# Nanobody designs against holo-[acyl-carrier-protein] synthase

The target is a clostridial holo-[acyl-carrier-protein] synthase, the enzyme that attaches a phosphopantetheine arm to acyl carrier protein.

Target sequence: MIYGIGVDTTSVSRIEKSMKSDSFMRRVFGADELCMFEKKNYSAETVAANFAAKEALSKALGCGIMGFSLCEAQALRGENGVPYYKLSGKLEETIKEKKLRCLLSLTHEGGFATAFAVLEEEEN

Starting nanobody (VHH): QVQLVESGGGLVQVGGSLRLSCVVSGSIFDLYFIGWYRQAPGKRREMVADIGVDGDTEYAGSVKGRFTISRDNAKKTSYLQMNNVKPEDTGVYYCRLGFSTDYWGQGTQVTVSS

In silico complex, binder last:
Amino acid sequence: MIYGIGVDTTSVSRIEKSMKSDSFMRRVFGADELCMFEKKNYSAETVAANFAAKEALSKALGCGIMGFSLCEAQALRGENGVPYYKLSGKLEETIKEKKLRCLLSLTHEGGFATAFAVLEEEEN
Amino acid sequence: QVQLVESGGGLVQVGGSLRLSCVVSGSIFDLYFIGWYRQAPGKRREMVADIGVDGDTEYAGSVKGRFTISRDNAKKTSYLQMNNVKPEDTGVYYCRLGFSTDYWGQGTQVTVSS
């Protein structure tokens, strides 16, 4: 059963401006995300997509952007480039307590990145 | 929930000054862009000013040199100082939080009269 869904569209140009801030990058993105960005030459589109993923997840949970630290929701890429969440901290505890699975889809076009998050109840 | 509340609008004479405020709740304010937009009747909403995470500012050409955007992260507030206002500055002023188009205030009316 679907617990919640969230969508966010993030401006690539505004993210690109914020990427100048070391504090922004370290506070928003987790270590695995920063490593991935380095391998992708810090593409602003990729960074914007990852930011949108955190916003989309917060909307799907219904908690708003204060419900967890943004770096706790890392958006990573699997073997086929398929995006997925890697969760940590209090956010991970909340998702496990609620027995949820987090699904993620990303795209970018025309100077914007869009993330779509689905929270699904786990049945095991 | 993220909430943005604008205030400080009203009637101002041509050449006068007005200071708008936008108070944000329910967010990690200092990690986000803040923008001010305006909309005159029958026109599209247009960007007026942006202030980034590190305080970098950007202005629409029509207001550059007359308007100043600022932010106070401790108060989770952005200010738009409007100086030397012109009739074309009349409109509803909205603040916007973040990098997406989803977080807007309700708007505050500014009317410039001669």

The site is mostly helical. It includes the target's basic Arg14, Lys17, Lys20, Arg27 and Lys59, nonpolar Ile15, Phe24, Val28 and Phe51, and polar Ser18, Ser23 and Glu55, with Asp8 and Thr10 on a strand.

All structures here are models, and every effect on binding is a computed estimate that no experiment has checked. Each design is compared with the parent, meaning the best design so far. Swaps are always in the nanobody, which is numbered sequentially rather than by an antibody scheme.

## Design 1: Thr101→Gln

Thr101→Gln makes no appreciable difference in silico. Neither side chain holds a steady contact with the target from this CDR3 position, so the longer amide apparently has little to gain or disturb. The starting nanobody remains the parent.

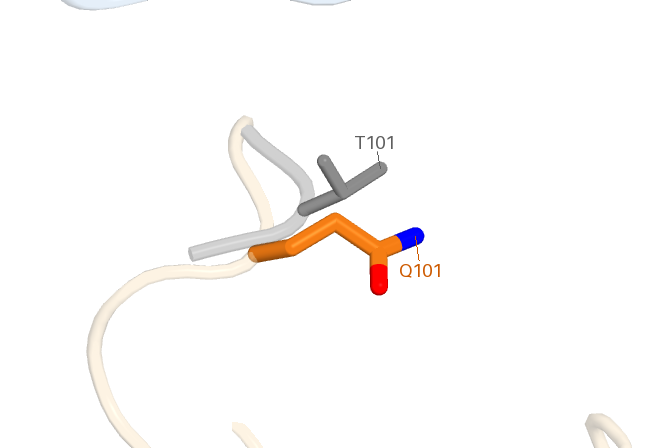
Thr101→Gln, with the old side chain gray and the new one orange; target residues, blue in close-ups, are too distant to be drawn here. Throughout, dashed lines are the polar contacts of just the one model drawn; the discussion ignores those that don't recur across predictions.

## Design 2: Asp54→Gly and Phe99→Ile

With Asp54→Gly and Phe99→Ile, the nanobody is predicted to bind better. In CDR2, Asp54 only grazes target Lys20, and glycine makes no lasting contact. In CDR3, Phe99 lies against target Arg14, Ile15, Ser18, Phe24 and Phe51. Isoleucine keeps the nonpolar partners among these and hydrogen-bonds to Arg14 through the backbone.

Binder Asp56 also gains a salt bridge to target Lys20, and binder Ser100 packs against and hydrogen-bonds to target Thr10. The smaller residues may let the loops settle, though their effects cannot be separated. Both swaps carry forward.

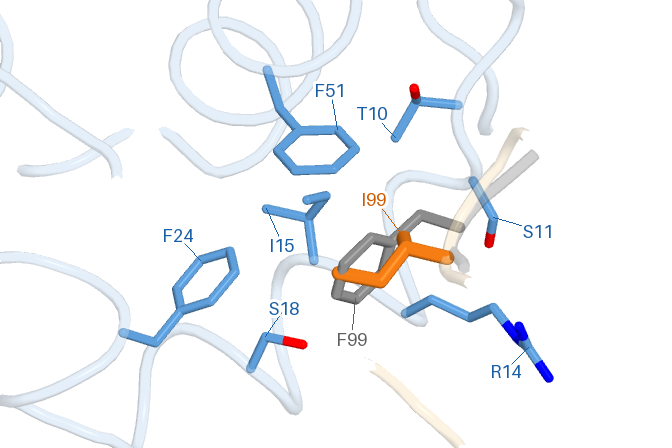
Phe99→Ile among target Thr10, Arg14, Ile15, Ser18, Phe24 and Phe51.

## Design 3: Ser27→Ile

Ser27→Ile is expected to hurt badly. Ser27, in CDR1, makes a backbone hydrogen bond to target Arg27, whereas the variant cannot be placed with confidence. Isoleucine has the same backbone groups, so the old contact does not explain the loss; its branched, nonpolar side chain may disturb the loop. Serine stays.

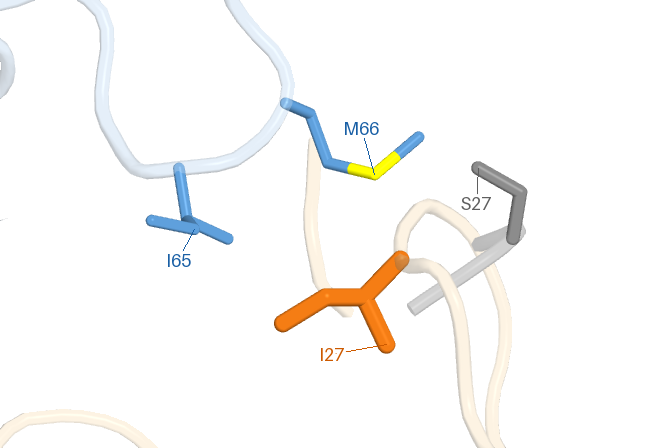
Ser27→Ile laid onto the parent's pose, near target Ile65 and Met66.

## Design 4: Ser100→Arg

The Ser100→Arg design is far inferior by the score. The small CDR3 serine hydrogen-bonds to target Asp8 and Thr10 and sits against Thr10. With arginine, no reliable binding mode emerges. A positive charge might seem to suit that aspartate, but the long side chain probably lacks room. The swap is dropped.

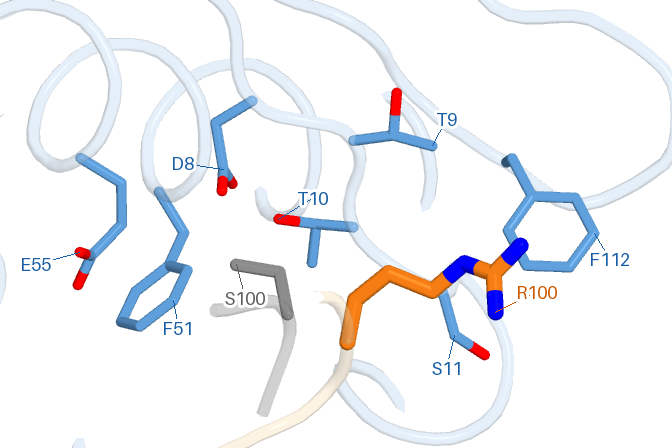
Ser100→Arg beside target Asp8, Thr10, Phe51 and Glu55.

## Design 5: Asp30→Gly

Asp30→Gly underperforms in silico. The CDR1 aspartate forms a salt bridge with target Arg27, which glycine merely brushes. Losing the charge pair is the likely cost, perhaps along with extra loop flexibility. Asp30 is retained.

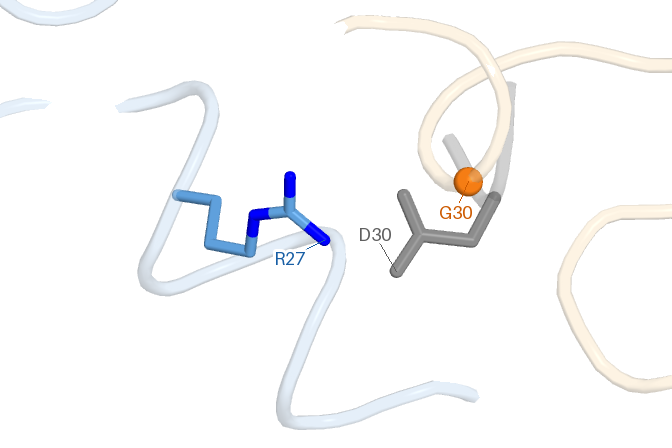
Asp30→Gly next to target Arg27.

## Design 6: Leu31→Pro and Phe33→Tyr

Together, Leu31→Pro and Phe33→Tyr are predicted to bind much worse. In the parent's CDR1, Leu31 rests on target Phe24, Arg27 and Val28, and Phe33 on target Arg14 and Lys17. The variant's placement is uncertain. Proline restricts the backbone and offers less nonpolar reach, making it a plausible cause, but tyrosine's added hydroxyl cannot be cleared of blame. Neither swap is kept.

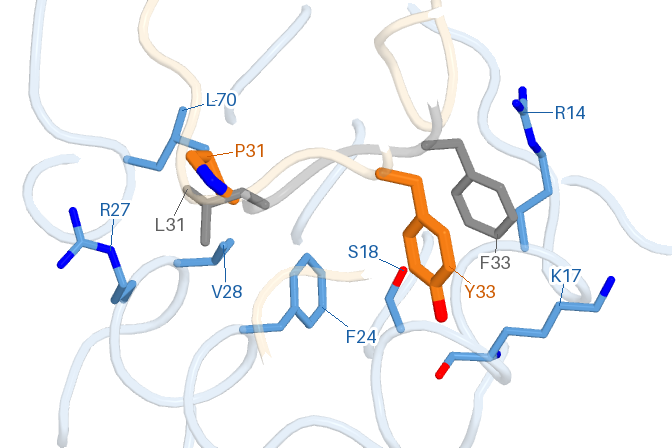
Leu31→Pro and Phe33→Tyr with target Arg14, Lys17, Phe24, Arg27 and Val28.

## Design 7: Val53→Gln

Val53→Gln is expected to help greatly. From CDR2, valine makes only glancing contact with target Ser18 and Ser21. Glutamine packs against Ser18 and hydrogen-bonds to it, suggesting that a longer, polar side chain suits this hydroxyl-bearing surface. The gain comes even though binder Leu31 loses contact with target Phe24. This design becomes the parent.

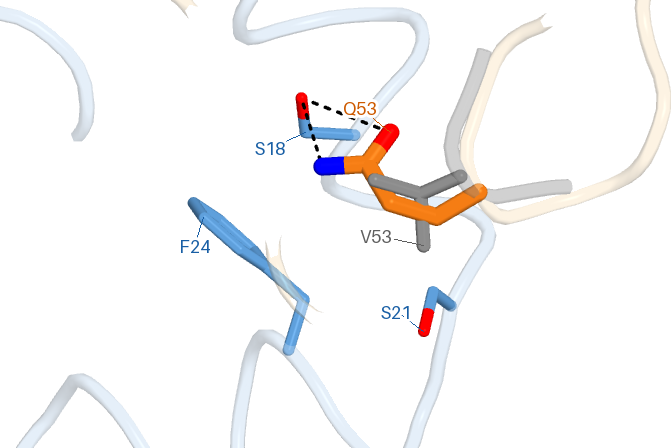
Val53→Gln near target Ser18, Ser21 and Phe24.

## Design 8: Phe33→Ile and Tyr103→Met

Combining Phe33→Ile with Tyr103→Met leaves predicted binding about the same. Isoleucine takes over the packing against target Arg14 and Lys17, and methionine, in CDR3, replaces tyrosine against target Ile65. Binder Asp50 gains a salt bridge to target Lys17 and binder Asp56 leans on target Lys20, while binder Thr101 loses a hydrogen bond to target Glu55. Aliphatic side chains seem adequate in this pairing, but the parent stands.

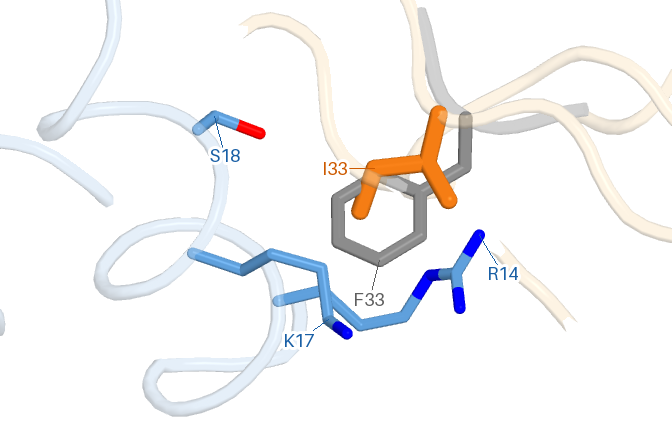
Phe33→Ile beside target Arg14, Lys17 and Ser18.

## Design 9: Phe33→Trp and Tyr103→Trp

The design with Phe33→Trp and Tyr103→Trp is superior by the score. Trp33 preserves the packing on target Arg14 and Lys17 and adds a hydrogen bond to target Ser18, which its indole NH can supply and phenylalanine's ring cannot. Trp103 meets target Ile65 as tyrosine does.

Binder Glu58 gains salt bridges to target Arg14 and Lys17, and binder Asp56 packs against Lys17. Binder Ile99 loses target Phe24, and binder Thr101 loses a hydrogen bond to target Lys59. Neither tryptophan is tested alone, and both carry forward.

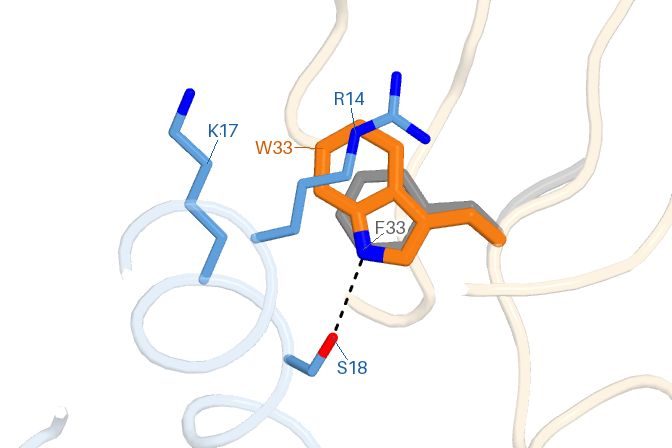
Phe33→Trp with target Arg14, Lys17 and Ser18.

## Design 10: Asp50→Glu and Thr101→Asn

Asp50→Glu with Thr101→Asn performs on a par with the parent in silico. In CDR2, glutamate keeps aspartate's salt bridge to target Arg14, though not its packing. Asparagine keeps threonine's hydrogen bond to target Glu55. Conserving charge and polarity appears to conserve the interaction, and the parent is unchanged.

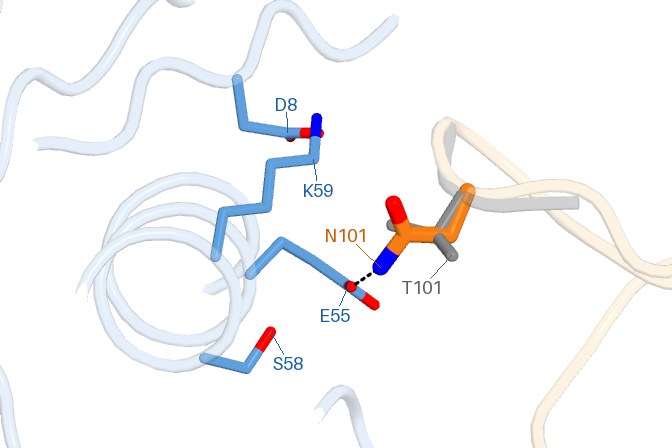
Thr101→Asn near target Asp8, Glu55, Ser58 and Lys59.

## Design 11: Leu31→Glu and Asp50→Tyr

Leu31→Glu plus Asp50→Tyr is expected to hurt severely, and the model finds no convincing arrangement of the complex. Glutamate puts a charge where leucine packs against target Arg27 and Val28, while tyrosine removes the charge that pairs with target Arg14 and adds bulk. Either could be responsible, and both are discarded.

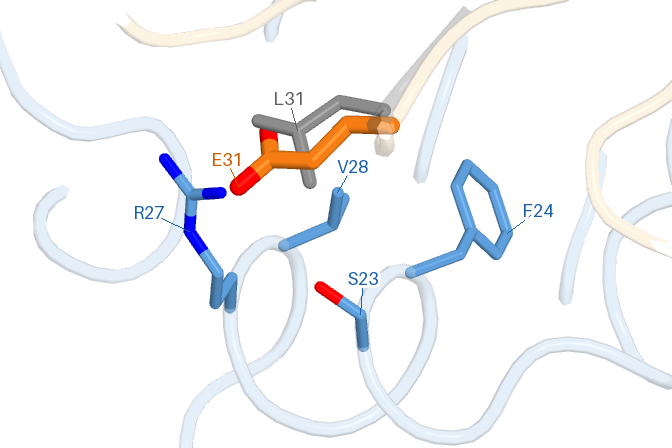
Leu31→Glu laid onto the parent's pose, by target Ser23, Phe24, Arg27 and Val28.

## Design 12: Glu58→Tyr and Trp103→Ile

Glu58→Tyr and Trp103→Ile give a design that underperforms by a wide margin in silico. Glu58, in CDR2, forms salt bridges with target Arg14 and Lys17, whereas tyrosine only rests against Lys17. Position 103 still touches target Ile65.

Binder Asp56 loses its packing on target Lys17. Binder Ile99 regains target Phe24 and binder Thr101 hydrogen-bonds to target Asp8 and Lys59, but these do not compensate. The missing acid is the likelier cause, although the smaller residue at 103 may contribute. Neither swap is adopted.

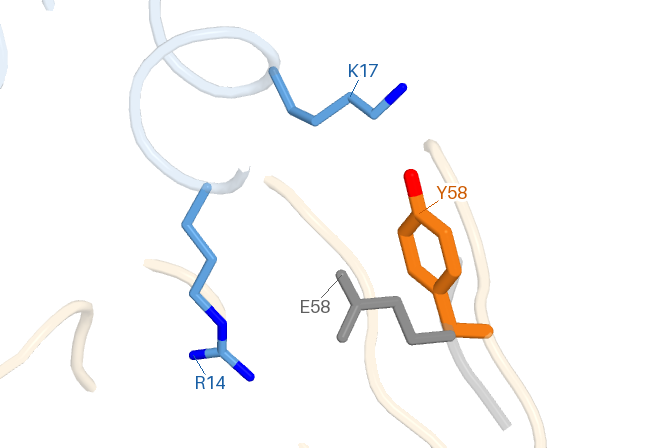
Glu58→Tyr facing target Arg14 and Lys17.

## Design 13: Trp33→Arg and Ile99→Asn

With Trp33→Arg and Ile99→Asn, the nanobody is predicted to bind far worse, and its position on the target is unresolved. Arginine brings positive charge to where tryptophan meets target Arg14, Lys17 and Ser18. Asparagine puts a polar amide where isoleucine packs against target Ile15 and Phe51. Repulsion and lost hydrophobic contact are both plausible reasons. The parent stays.

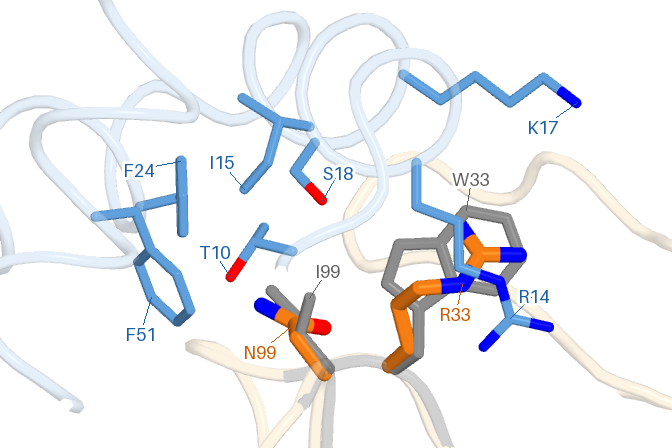
Trp33→Arg and Ile99→Asn laid onto the parent's pose, among target Arg14, Ile15, Lys17, Ser18 and Phe51.

## Design 14: Ile28→Val and Gln53→Val

The pairing of Ile28→Val and Gln53→Val is inferior by the score. In CDR1, Val28 lies against target Met66 as isoleucine does. Val53 still touches target Ser18 but lacks glutamine's hydrogen bond, and binder Asp30 loses its hydrogen bond to target Ser23. This agrees with Design 7 in favoring glutamine, though the swap at 28 may share the cost. Both are set aside.

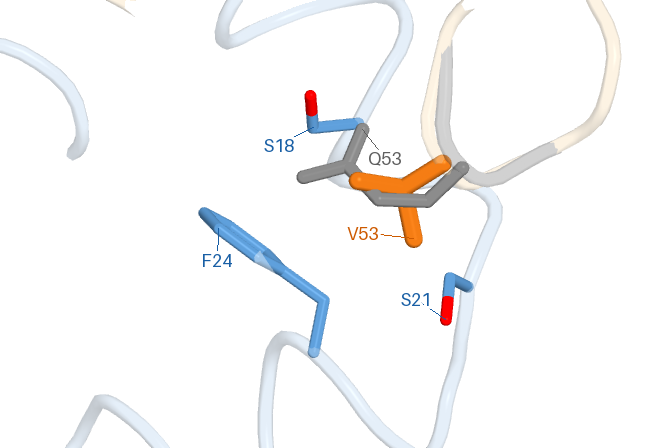
Gln53→Val beside target Ser18, Ser21 and Phe24.

## Design 15: Trp33→Ile and Thr101→Lys

Trp33→Ile with Thr101→Lys is expected to hurt. Isoleucine keeps the packing on target Arg14 and Lys17 but gives up the hydrogen bond to target Ser18. Despite its complementary charge, lysine scarcely reaches target Glu55, threonine's hydrogen-bond partner.

Binder Asp50 trades target Arg14 for Lys17, which binder Asp56 also pairs with, and the backbone of binder Ile99 bonds to Arg14. In CDR1, Ser27 and Asp30 lose hydrogen bonds to target Arg27 and Ser23, respectively. With so much shifting, neither swap can be singled out, and neither is kept.

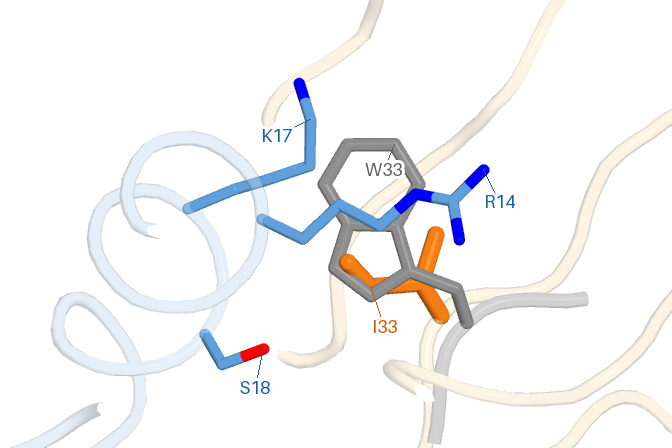
Trp33→Ile with target Arg14, Lys17 and Ser18.

## Design 16: Ser27→Asp and Thr101→Ser

Ser27→Asp together with Thr101→Ser outperforms the parent in silico. Asp27 retains the backbone hydrogen bond to target Arg27, and Ser101 retains the hydrogen bond to target Glu55. The unchanged contacts do not explain the gain, though added negative charge may suit this basic site. Both swaps carry forward.

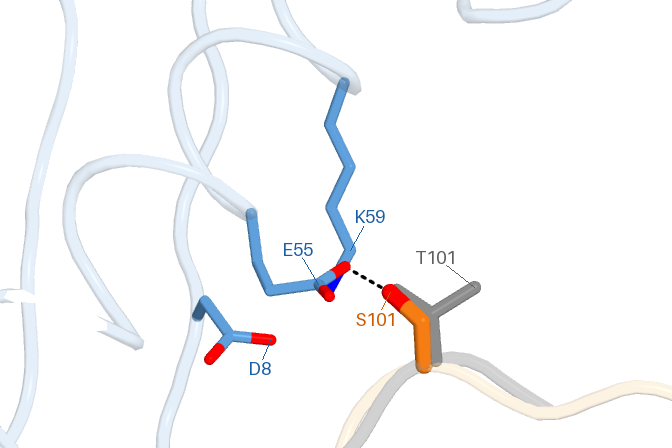
Thr101→Ser near target Asp8, Glu55 and Lys59.

## The final design and what the target favors

Design 16 is the best overall, with a confidently modeled interface, and is predicted to bind far better than the starting nanobody. It carries Ser27→Asp, Phe33→Trp, Val53→Gln, Asp54→Gly, Phe99→Ile, Thr101→Ser and Tyr103→Trp.

Final sequence: QVQLVESGGGLVQVGGSLRLSCVVSGDIFDLYWIGWYRQAPGKRREMVADIGQGGDTEYAGSVKGRFTISRDNAKKTSYLQMNNVKPEDTGVYYCRLGISSDWWGQGTQVTVSS

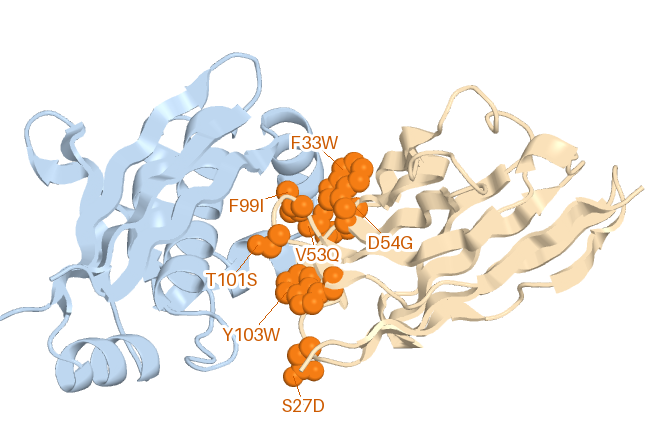
The final complex, with the target pale blue, the nanobody pale orange and side chains that differ from the start as orange spheres.

The predictions favor acidic residues facing the target's basic side chains: binder Asp30 for Arg27, Asp50 for Arg14, Glu58 for Arg14 and Lys17, and Asp56 for Lys20. They also favor hydrogen bonding to target Ser18, most clearly from binder Gln53 and probably from Trp33, which also packs on target Arg14 and Lys17.

Nonpolar contact comes from binder Ile99 against target Ile15 and Phe51, and from binder Leu31 against target Arg27. Binder Tyr32, never varied, packs on target Phe51 and hydrogen-bonds to target Glu55. Small polar residues suit binder position 100, facing target Asp8 and Thr10, and position 101, facing Glu55, although 101 is more tolerant.

The clearest swaps to avoid are isoleucine at binder position 27, arginine at 100 and glycine at 30. With less certainty, since they come in pairs, the predictions also disfavor tyrosine in place of the acids at 50 or 58, proline or glutamate at 31, arginine at 33, asparagine at 99 and lysine at 101.